The target was a BrnT family toxin: MKFEWDTKKEKSNIKKHEVSFEQAAYVFSDAYSLTLFDEEHSEDEDRWILLGKSLNEILLVVVHTFRDKDGIEIVRIISARNATKKEQKIYNERCPL

The starting antibody Fv, numbered sequentially along each chain, was: VH: QVQLVQSGAEVKKPGASVKVSCKAFGYTFTNHDIHWVRQAPGQGLEWVGWINPSNGNTNYAQKFQGRVTMTRDTSISTAYMELSRLRSDDTAVYYCARNRFTADGPTGLAYWGQGTMVTVSS VL: DIQMTQSPSSVSASVGDRVTIACRASQSIDDDLNWYQQRPGKAPQLLIYAASTLLSGVPSRFSGSGSGTDFTLTINSLQPEDFATYYCQQDYYDTSTFGGGTKLEIK

Computed backbone of the complex, before any changes:
């Protein structure tokens, strides 16, 4: 799985949320992650919401798109933040453990 | 697009049970809870409960505990609400509804079924 | 259960007026408060979630405010199509409760 992002957006995201997009990329390895379509912000390009754990067991919300570059699917990370209590509950109720 | 389609109107006698269905279209059924909300004629909205379609877990408003059972069939993307020991004051329109999920988290109930009128009379 | 007290139960106002509807929770619900509009014979329609966030497509004359226990819905420059009943709803954690509703009548 290949990733890309805007470096200016990552700097802003770290300032706002204290989460890097490298941390966000690890969430794609969580077998129990929940991927949802963003039903408010997908007019121009389909946006997806990934709710899952990073390497340090911190639960994150990662907003991303899919891009196709020469037949290779690339994940573009747009933003990442810590999950809220409501989102933690959603993850815990759907995770078998 | 997301759509919730409910079963047709029901007329029941006191003491009977009713089972209303809600078929989901346009999304992955197991990804979102289904809520049930009722409204008696001329009255306000009353939350009945929710079901998580992925595992069948439920949560009911205290008023309905012991009389309501919510189930689902994931093979046909359908949620059900069954209300037992019906009384005349259970006469209401019963709605199924679903929140929207966004980058900012879940919203309130943004998608609603058309409603199912349940009339309880002798 | 968390009780939601909504006031007033009804209000009459003229086109162009500003209307404010209040909702109070029996305990803190953070910002987990939603506002709905219901026209006669129709399912409710979500206007505002998380106390103050407008759903896309909702006119900007609608606004919500508050956190904790006290919340308001404000309609600036009331329009004829705003004749409806309005409900607040808490969705704090895994339960939900609606307020009693406010019927808005246009003079």
């Amino acid at each position: 799985m290949k990733f890309e992002w805007d470096t200016k957006k990552e700097k802003s995201n770290i300032k706002k949320h204290e989460v890097s997009f490298e941390q966000a990329a690890y969430v794609f390895s969580d077998a129990y992650s929940l991927t949802l379509f963003d039903e408010e912000h997908s007019e121009d390009e389909d946006r997806w919401i990934l709710l899952g754990k990073s390497l340090n067991e911190i639960l994150l919300v990662v907003v991303h798109t899919f891009r196709d570059k020469d037949g290779i699917e690339i994940v573009r990370i747009i933003s990442a933040r810590n999950a809220t209590k409501k989102e933690q509950k959603i993850y815990n109720e759907r995770c078998p453990l | 697009q997301v759509q919730l389609v409910q079963s047709g109107a029901e007329v029941k006698k006191p003491g009977a049970s009713v089972k209303v269905s809600c078929k989901a279209f346009g999304y992955t059924f197991t990804n979102h809870d289904i809520h049930w909300v009722r409204q008696a004629p001329g009255q306000g909205l009353e939350w009945v409960g929710w079901i998580n379609p992925s595992n069948g877990n439920t949560n009911y408003a205290q008023k309905f505990q012991g009389r309501v059972t919510m189930t689902r069939d994931t093979s046909i993307s359908t949620a059900y609400m069954e209300l037992s020991r019906l009384r005349s004051d259970d006469t209401a329109v019963y709605y199924c509804a679903r929140n929207r999920f966004t980058a900012d988290g879940p919203t309130g109930l943004a998608y609603w079924g058309q409603g199912t009128m349940v009339t309880v009379s002798s | 259960d968390i009780q939601m007290t909504q006031s007033p139960s009804s209000v009459s106002a003229s086109v162009g007026d500003r209307v404010t509807i209040a909702c109070r929770a029996s305990q803190s619900i953070d910002d987990d408060l939603n506002w709905y509009q219901q026209r006669p014979g129709k399912a409710p329609q979500l206007l505002i979630y998380a106390a103050s966030t407008l759903l896309s497509g909702v006119p900007s004359r609608f606004s919500g405010s508050g956190s904790g226990t006290d919340f308001t819905l404000t309609i600036n420059s009331l329009q004829p199509e705003d004749f409806a009943t309005y409900y607040c709803q808490q969705d704090y954690y895994d339960t939900s409760t609606f307020g009693g509703g406010t019927k808005l009548e246009i003079k």

Every structure and binding effect described here was predicted by computation, not measured.

## Mutant 1

The light-chain L55W mutant was predicted to be a far weaker binder than the starting design, our reference. The leucine, in CDR-L2, had only grazed target E40. Tryptophan left the model without a reliable pose, perhaps because its large ring did not fit.

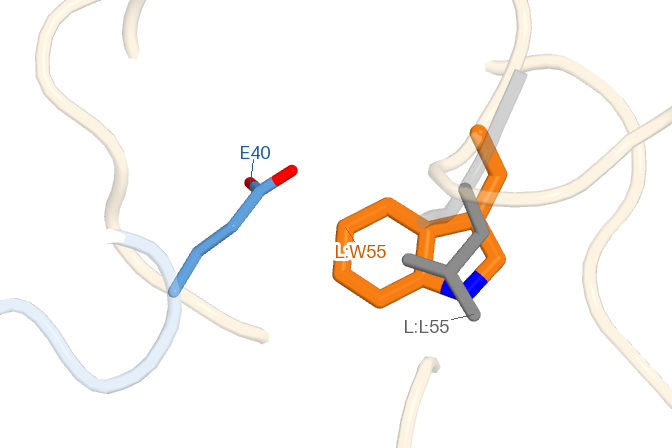
Light-chain L55W near target E40, with the old side chain gray, the new one orange and the target blue. In every panel, a dashed line is a polar contact in that particular model; the text goes by what most predictions agree on, which may be fewer bonds.

## Mutant 2

Given heavy-chain F101N and light-chain D94Q, the antibody was expected to fall far short of the reference. In CDR-H3, F101 had rested against target L36, I49 and I90, while in CDR-L3, D94 had formed a salt bridge with target K89. No convincing complex emerged. Asparagine seemed a poor cover for a hydrophobic patch, but either mutation could have been responsible.

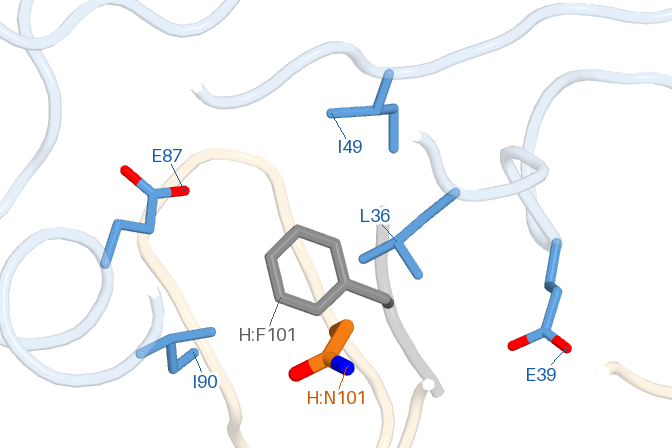
Heavy-chain F101N, overlaid on the reference pose, with target L36, I49 and I90.

## Mutant 3

For heavy-chain T102F, the model returned impaired binding. This CDR-H3 threonine had leaned on target E40, and the mutant could not be placed with confidence. A bulky, nonpolar ring may have suited that acidic loop poorly.

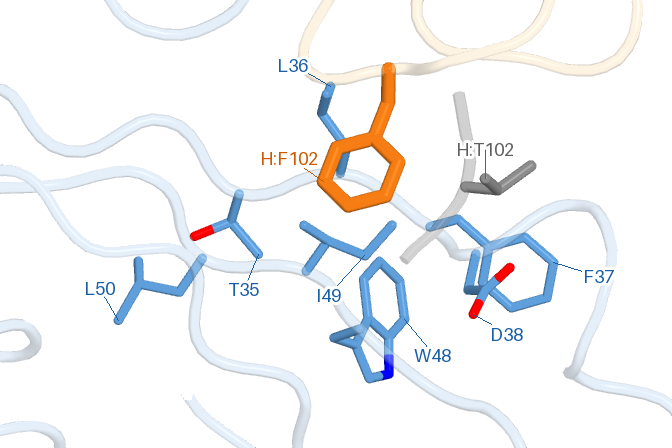
Heavy-chain T102F, overlaid on the reference pose, near target L36, F37, D38 and I49.

## Mutant 4

Next came heavy-chain N57R with light-chain D94N, and the predicted outcome was an improvement. In CDR-H2, N57 had made no lasting contact, whereas the longer arginine hydrogen-bonded to the target backbone at E93 and C95. Light-chain N94 gave up the salt bridge to target K89.

Elsewhere, heavy-chain Y111 gained a hydrogen bond to target E39, while heavy-chain T30 and N52 lost theirs to target R94, as did light-chain S56 to target E40. Arginine's reach plausibly outweighed the losses, though neither mutation was tested alone. This mutant became the reference.

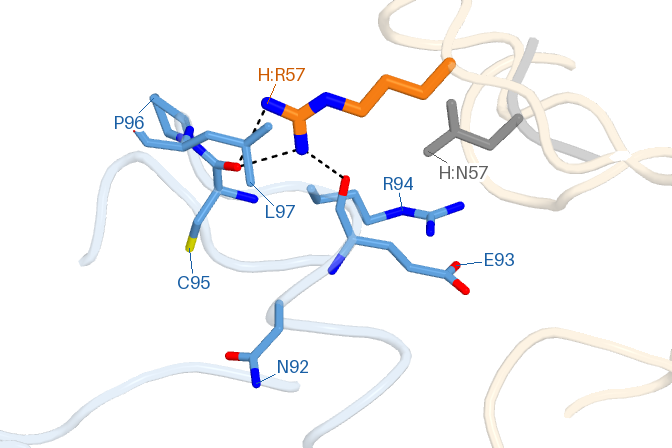
Heavy-chain N57R beside the target stretch from N92 to L97.

## Mutant 5

Were the antibody to take on heavy-chain D33A and F101H with light-chain Y93W, the model indicated, it would suffer a large loss of binding. The mutations removed the CDR-H1 carboxylate paired with target R94, made the ring on the hydrophobic patch more polar, and enlarged the CDR-L3 ring against target K89. The pose was uncertain, and their effects could not be separated.

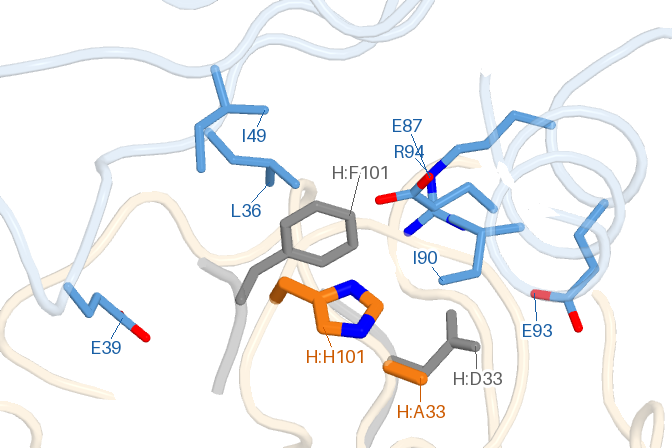
Heavy-chain F101H and D33A, overlaid on the reference pose, with target L36, I90, E93 and R94.

## Mutant 6

Scoring of heavy-chain N52V placed its predicted binding about level with the reference. Where the CDR-H2 asparagine had brushed target E93 and R94, valine packed against R94. However, heavy-chain F101 slipped off target I49 and heavy-chain Y111 lost its hydrogen bond to target E39, possibly cancelling the gain. The reference stayed.

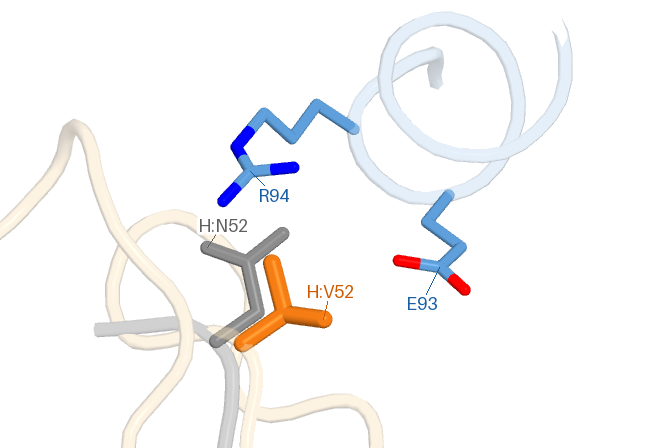
Heavy-chain N52V beside target E93 and R94.

## Mutant 7

The mutant carrying heavy-chain D33R and R98N with light-chain Y93V was predicted to be a weaker binder. Reversing the charge at heavy-chain position 33 switched its salt bridge from target R94 to E93. In CDR-H3, N98 lost the arginine's bridge to target E39, and light-chain V93 scarcely reached target K89. Heavy-chain R100 and F101 also lost contacts with E39, suggesting a looser hold on the acidic loop.

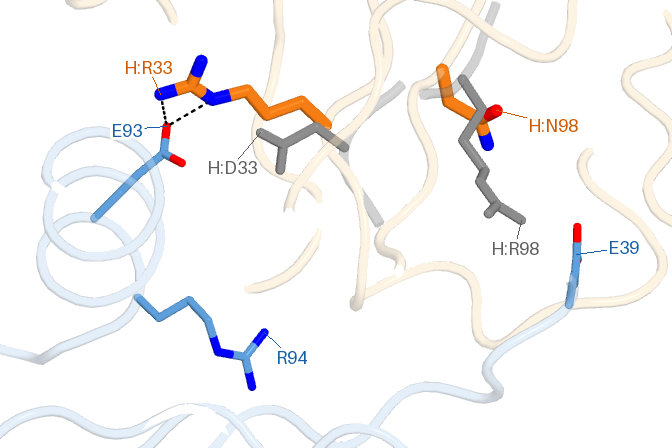
Heavy-chain D33R and R98N with target E39, E93 and R94.

## Mutant 8

Given heavy-chain Y111G, binding was expected to fall far below the reference. This CDR-H3 tyrosine had both packed against target E39 and hydrogen-bonded to it. Glycine gave no dependable pose, probably because it removed that side chain, and perhaps because it loosened the loop's base.

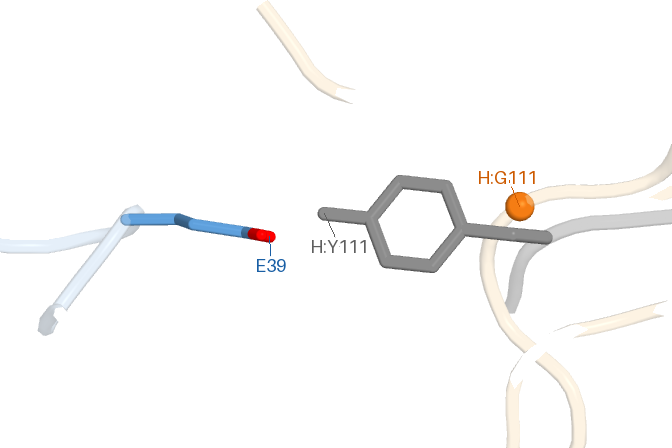
Heavy-chain Y111G beside target E39.

## Mutant 9

For heavy-chain H32I, N52E and R57D, the model reported severely impaired binding. In CDR-H1, H32 had lain against target L36, and in CDR-H2, R57 had held the target backbone. No clear pose remained. New negative charges near target E93 may have been repelled, but the loss of the histidine could also have mattered.

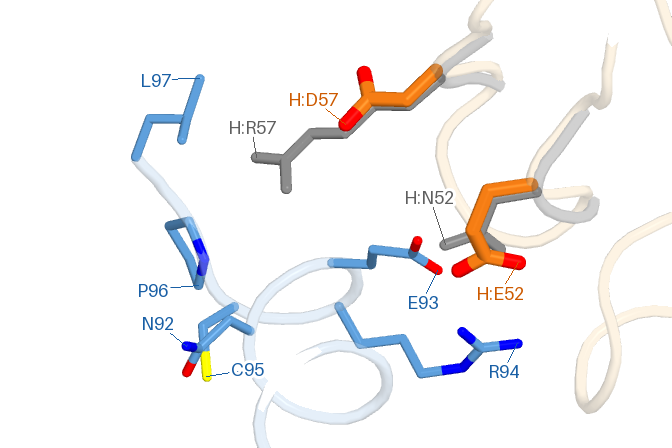
Heavy-chain R57D and N52E, overlaid on the reference pose, near target E93, R94 and C95.

## Mutant 10

Heavy-chain R57K, F101M and G105R were made together, and the computed outcome was a steep decline, with no trustworthy pose. Lysine kept the charge but lacked arginine's broad hydrogen-bonding group, and methionine stayed hydrophobic but lacked the flat ring. In CDR-H3, G105 had skimmed target R81 and E87, where arginine might have been crowded. Any of these could have contributed.

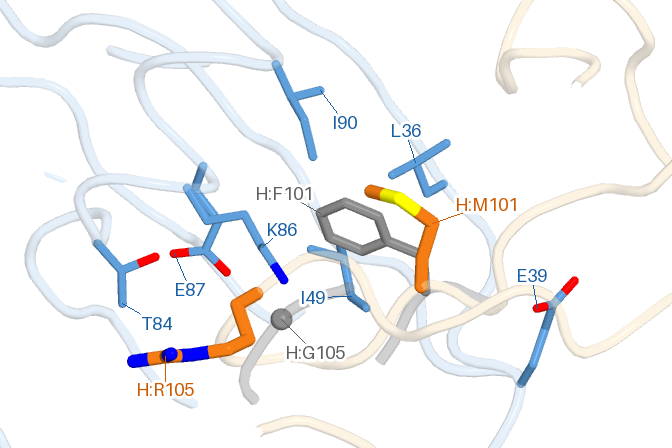
Heavy-chain F101M and G105R, overlaid on the reference pose, with target L36, I49, E87 and I90.

## Mutant 11

Taking on heavy-chain T102Q, the model suggested, would bring a large loss of binding. Threonine had packed against target E40, and glutamine yielded no settled pose. Polarity alone was apparently not enough, and since the bigger phenylalanine had done less harm, size was not the whole story. Threonine's short, branched shape may have mattered.

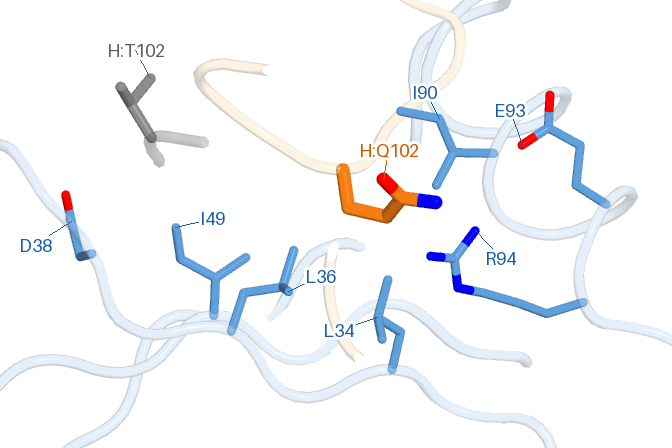
Heavy-chain T102Q, overlaid on the reference pose, near target L36, D38, I49 and I90.

## Mutant 12

Scoring of heavy-chain T102N with Y111N put predicted binding far below the reference. The side chains that had met target E40 and E39 were both replaced, and the complex was poorly defined. Each position had already been sensitive on its own, so either could have explained the drop.

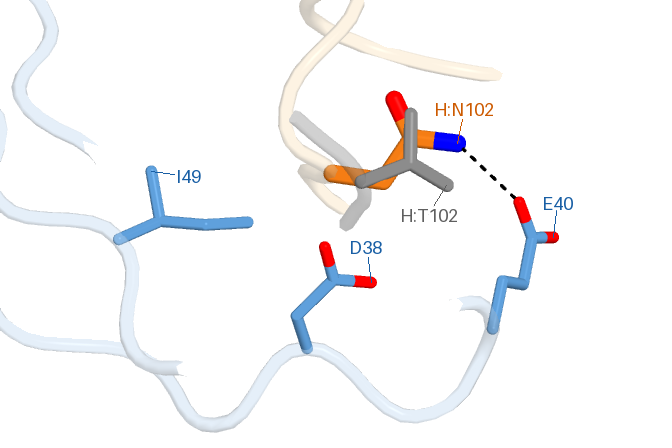
Heavy-chain T102N with target D38, E40 and I49.

## Mutant 13

The heavy-chain N31D, R57N and T102Y mutant was modelled as a weaker binder, and it sat differently on the toxin. Heavy-chain position 31 left target L34, T35, L36 and R94 to graze T84. Heavy-chain N57 now hydrogen-bonded to target E18 and the K15 backbone, while heavy-chain Y102 lost the packing on target E40. The new bonds apparently did not compensate for the original grip.

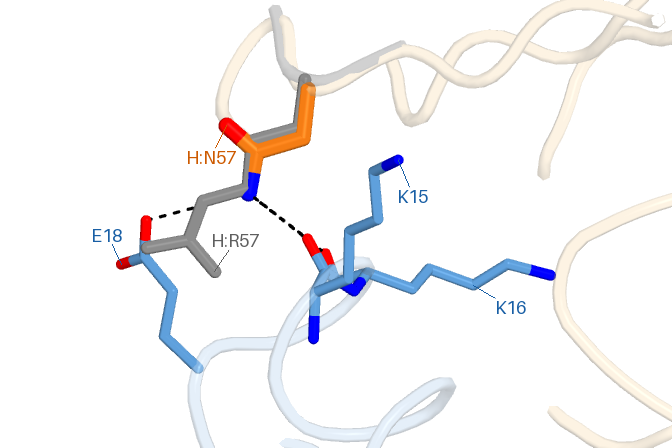
Heavy-chain R57N near target K15, K16 and E18, with the reference antibody overlaid on the new pose.

## Mutant 14

Given heavy-chain N52V and S54D with light-chain Y93S, the antibody was expected to surpass the reference. Heavy-chain V52 packed against target E93 and R94, and heavy-chain P106 gained contact with target E87. Light-chain S93 kept only a slight touch on target K89.

Heavy-chain D54, like the serine before it, hardly met target R94, though its charge may have attracted that arginine from a distance. Since N52V alone had been about neutral, the gain seemed to need at least one of its companions. All three passed into the new reference.

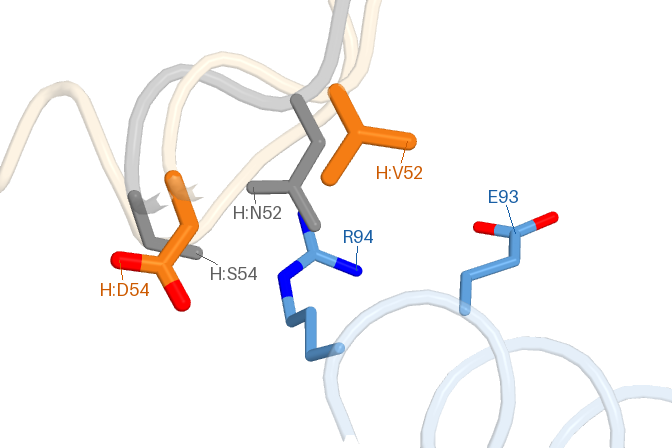
Heavy-chain N52V and S54D beside target E93 and R94.

## Mutant 15

For heavy-chain R98I with R100L, the model's output was impaired binding. Isoleucine lost the salt bridge to target E39, and leucine only brushed E39 where arginine had lain along both E39 and E40. Hydrophobic side chains probably could not replace positive charge opposite these glutamates.

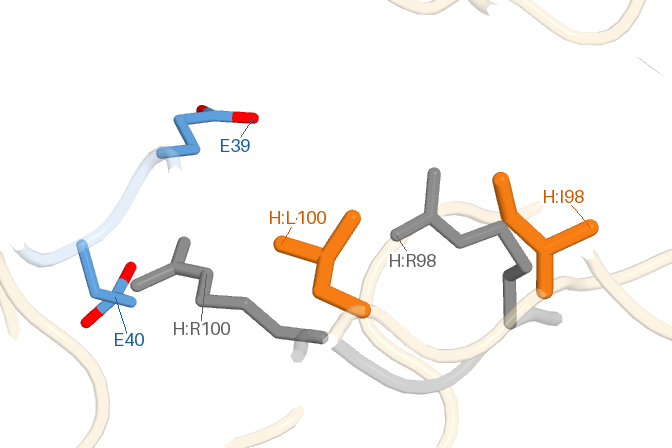
Heavy-chain R100L and R98I facing target E39 and E40.

## Mutant 16

Heavy-chain R100E was then paired with light-chain N94D, and the predicted outcome was a decline. The aspartate restored the salt bridge to target K89. But the glutamate put negative charge beside target E39 and E40, and heavy-chain T102 lost its packing on E40. Repulsion likely outweighed the recovered bridge.

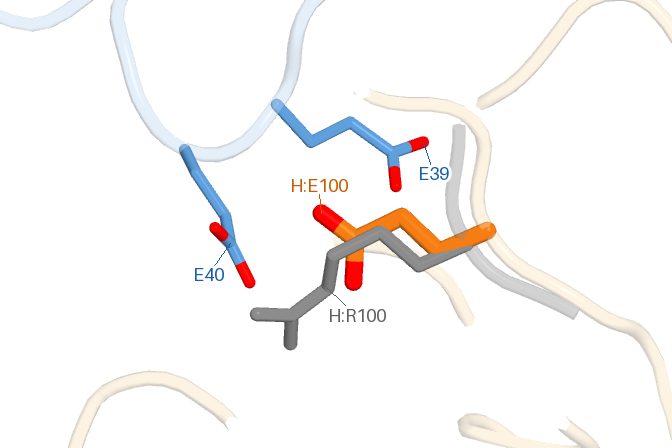
Heavy-chain R100E facing target E39 and E40.

## Mutant 17

Were the antibody to take on heavy-chain N99I, the prediction ran, binding would improve. This CDR-H3 residue exchanged a faint contact with target E39 for a faint one with target I90. Those contacts did not explain the gain, though isoleucine may have steadied the loop. The mutation was kept.

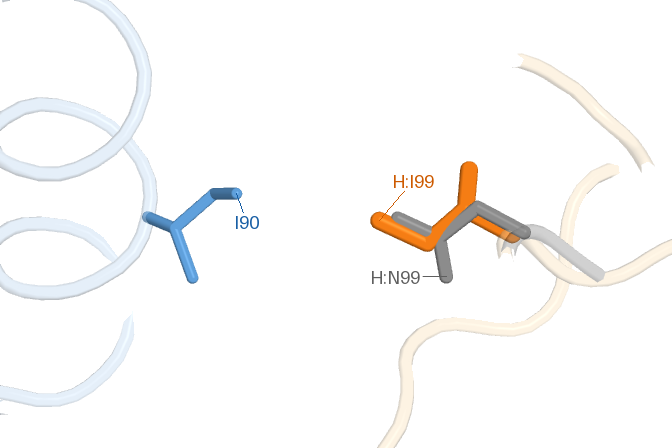
Heavy-chain N99I near target I90.

## What the predictions favored

Mutant 17 was the best overall, with a confidently modelled interface and far better predicted binding than the start. It carried heavy-chain N52V, S54D, N57R and N99I, plus light-chain Y93S and D94N.

Its sequence was: VH: QVQLVQSGAEVKKPGASVKVSCKAFGYTFTNHDIHWVRQAPGQGLEWVGWIVPDNGRTNYAQKFQGRVTMTRDTSISTAYMELSRLRSDDTAVYYCARIRFTADGPTGLAYWGQGTMVTVSS VL: DIQMTQSPSSVSASVGDRVTIACRASQSIDDDLNWYQQRPGKAPQLLIYAASTLLSGVPSRFSGSGSGTDFTLTINSLQPEDFATYYCQQDYSNTSTFGGGTKLEIK

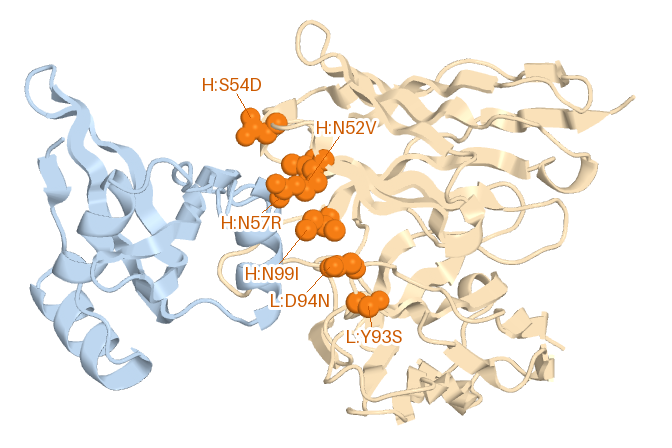
The final complex, with the target pale blue, the antibody pale orange and the mutated side chains as orange spheres.

So what did this toxin want? At its acidic E39 and E40 loop, the predictions favored positive heavy-chain R98 and R100, compact T102 and aromatic Y111. Over target L36 and I90, they favored the hydrophobic ring of heavy-chain F101, although it was never mutated alone.

Around target N92 to R94, the favored heavy-chain combination offered D33 for a salt bridge, V52 for packing and the long R57 for backbone hydrogen bonds. Isoleucine was preferred to asparagine at heavy-chain position 99. Acidic light-chain D30, D32 and D91, never varied, paired with target K85 or K86, while the salt bridge to target K89 was dispensable.

The predictions argued against removing or reversing positive charge opposite the acidic loop, replacing heavy-chain F101, T102 or Y111, and putting tryptophan at light-chain position 55.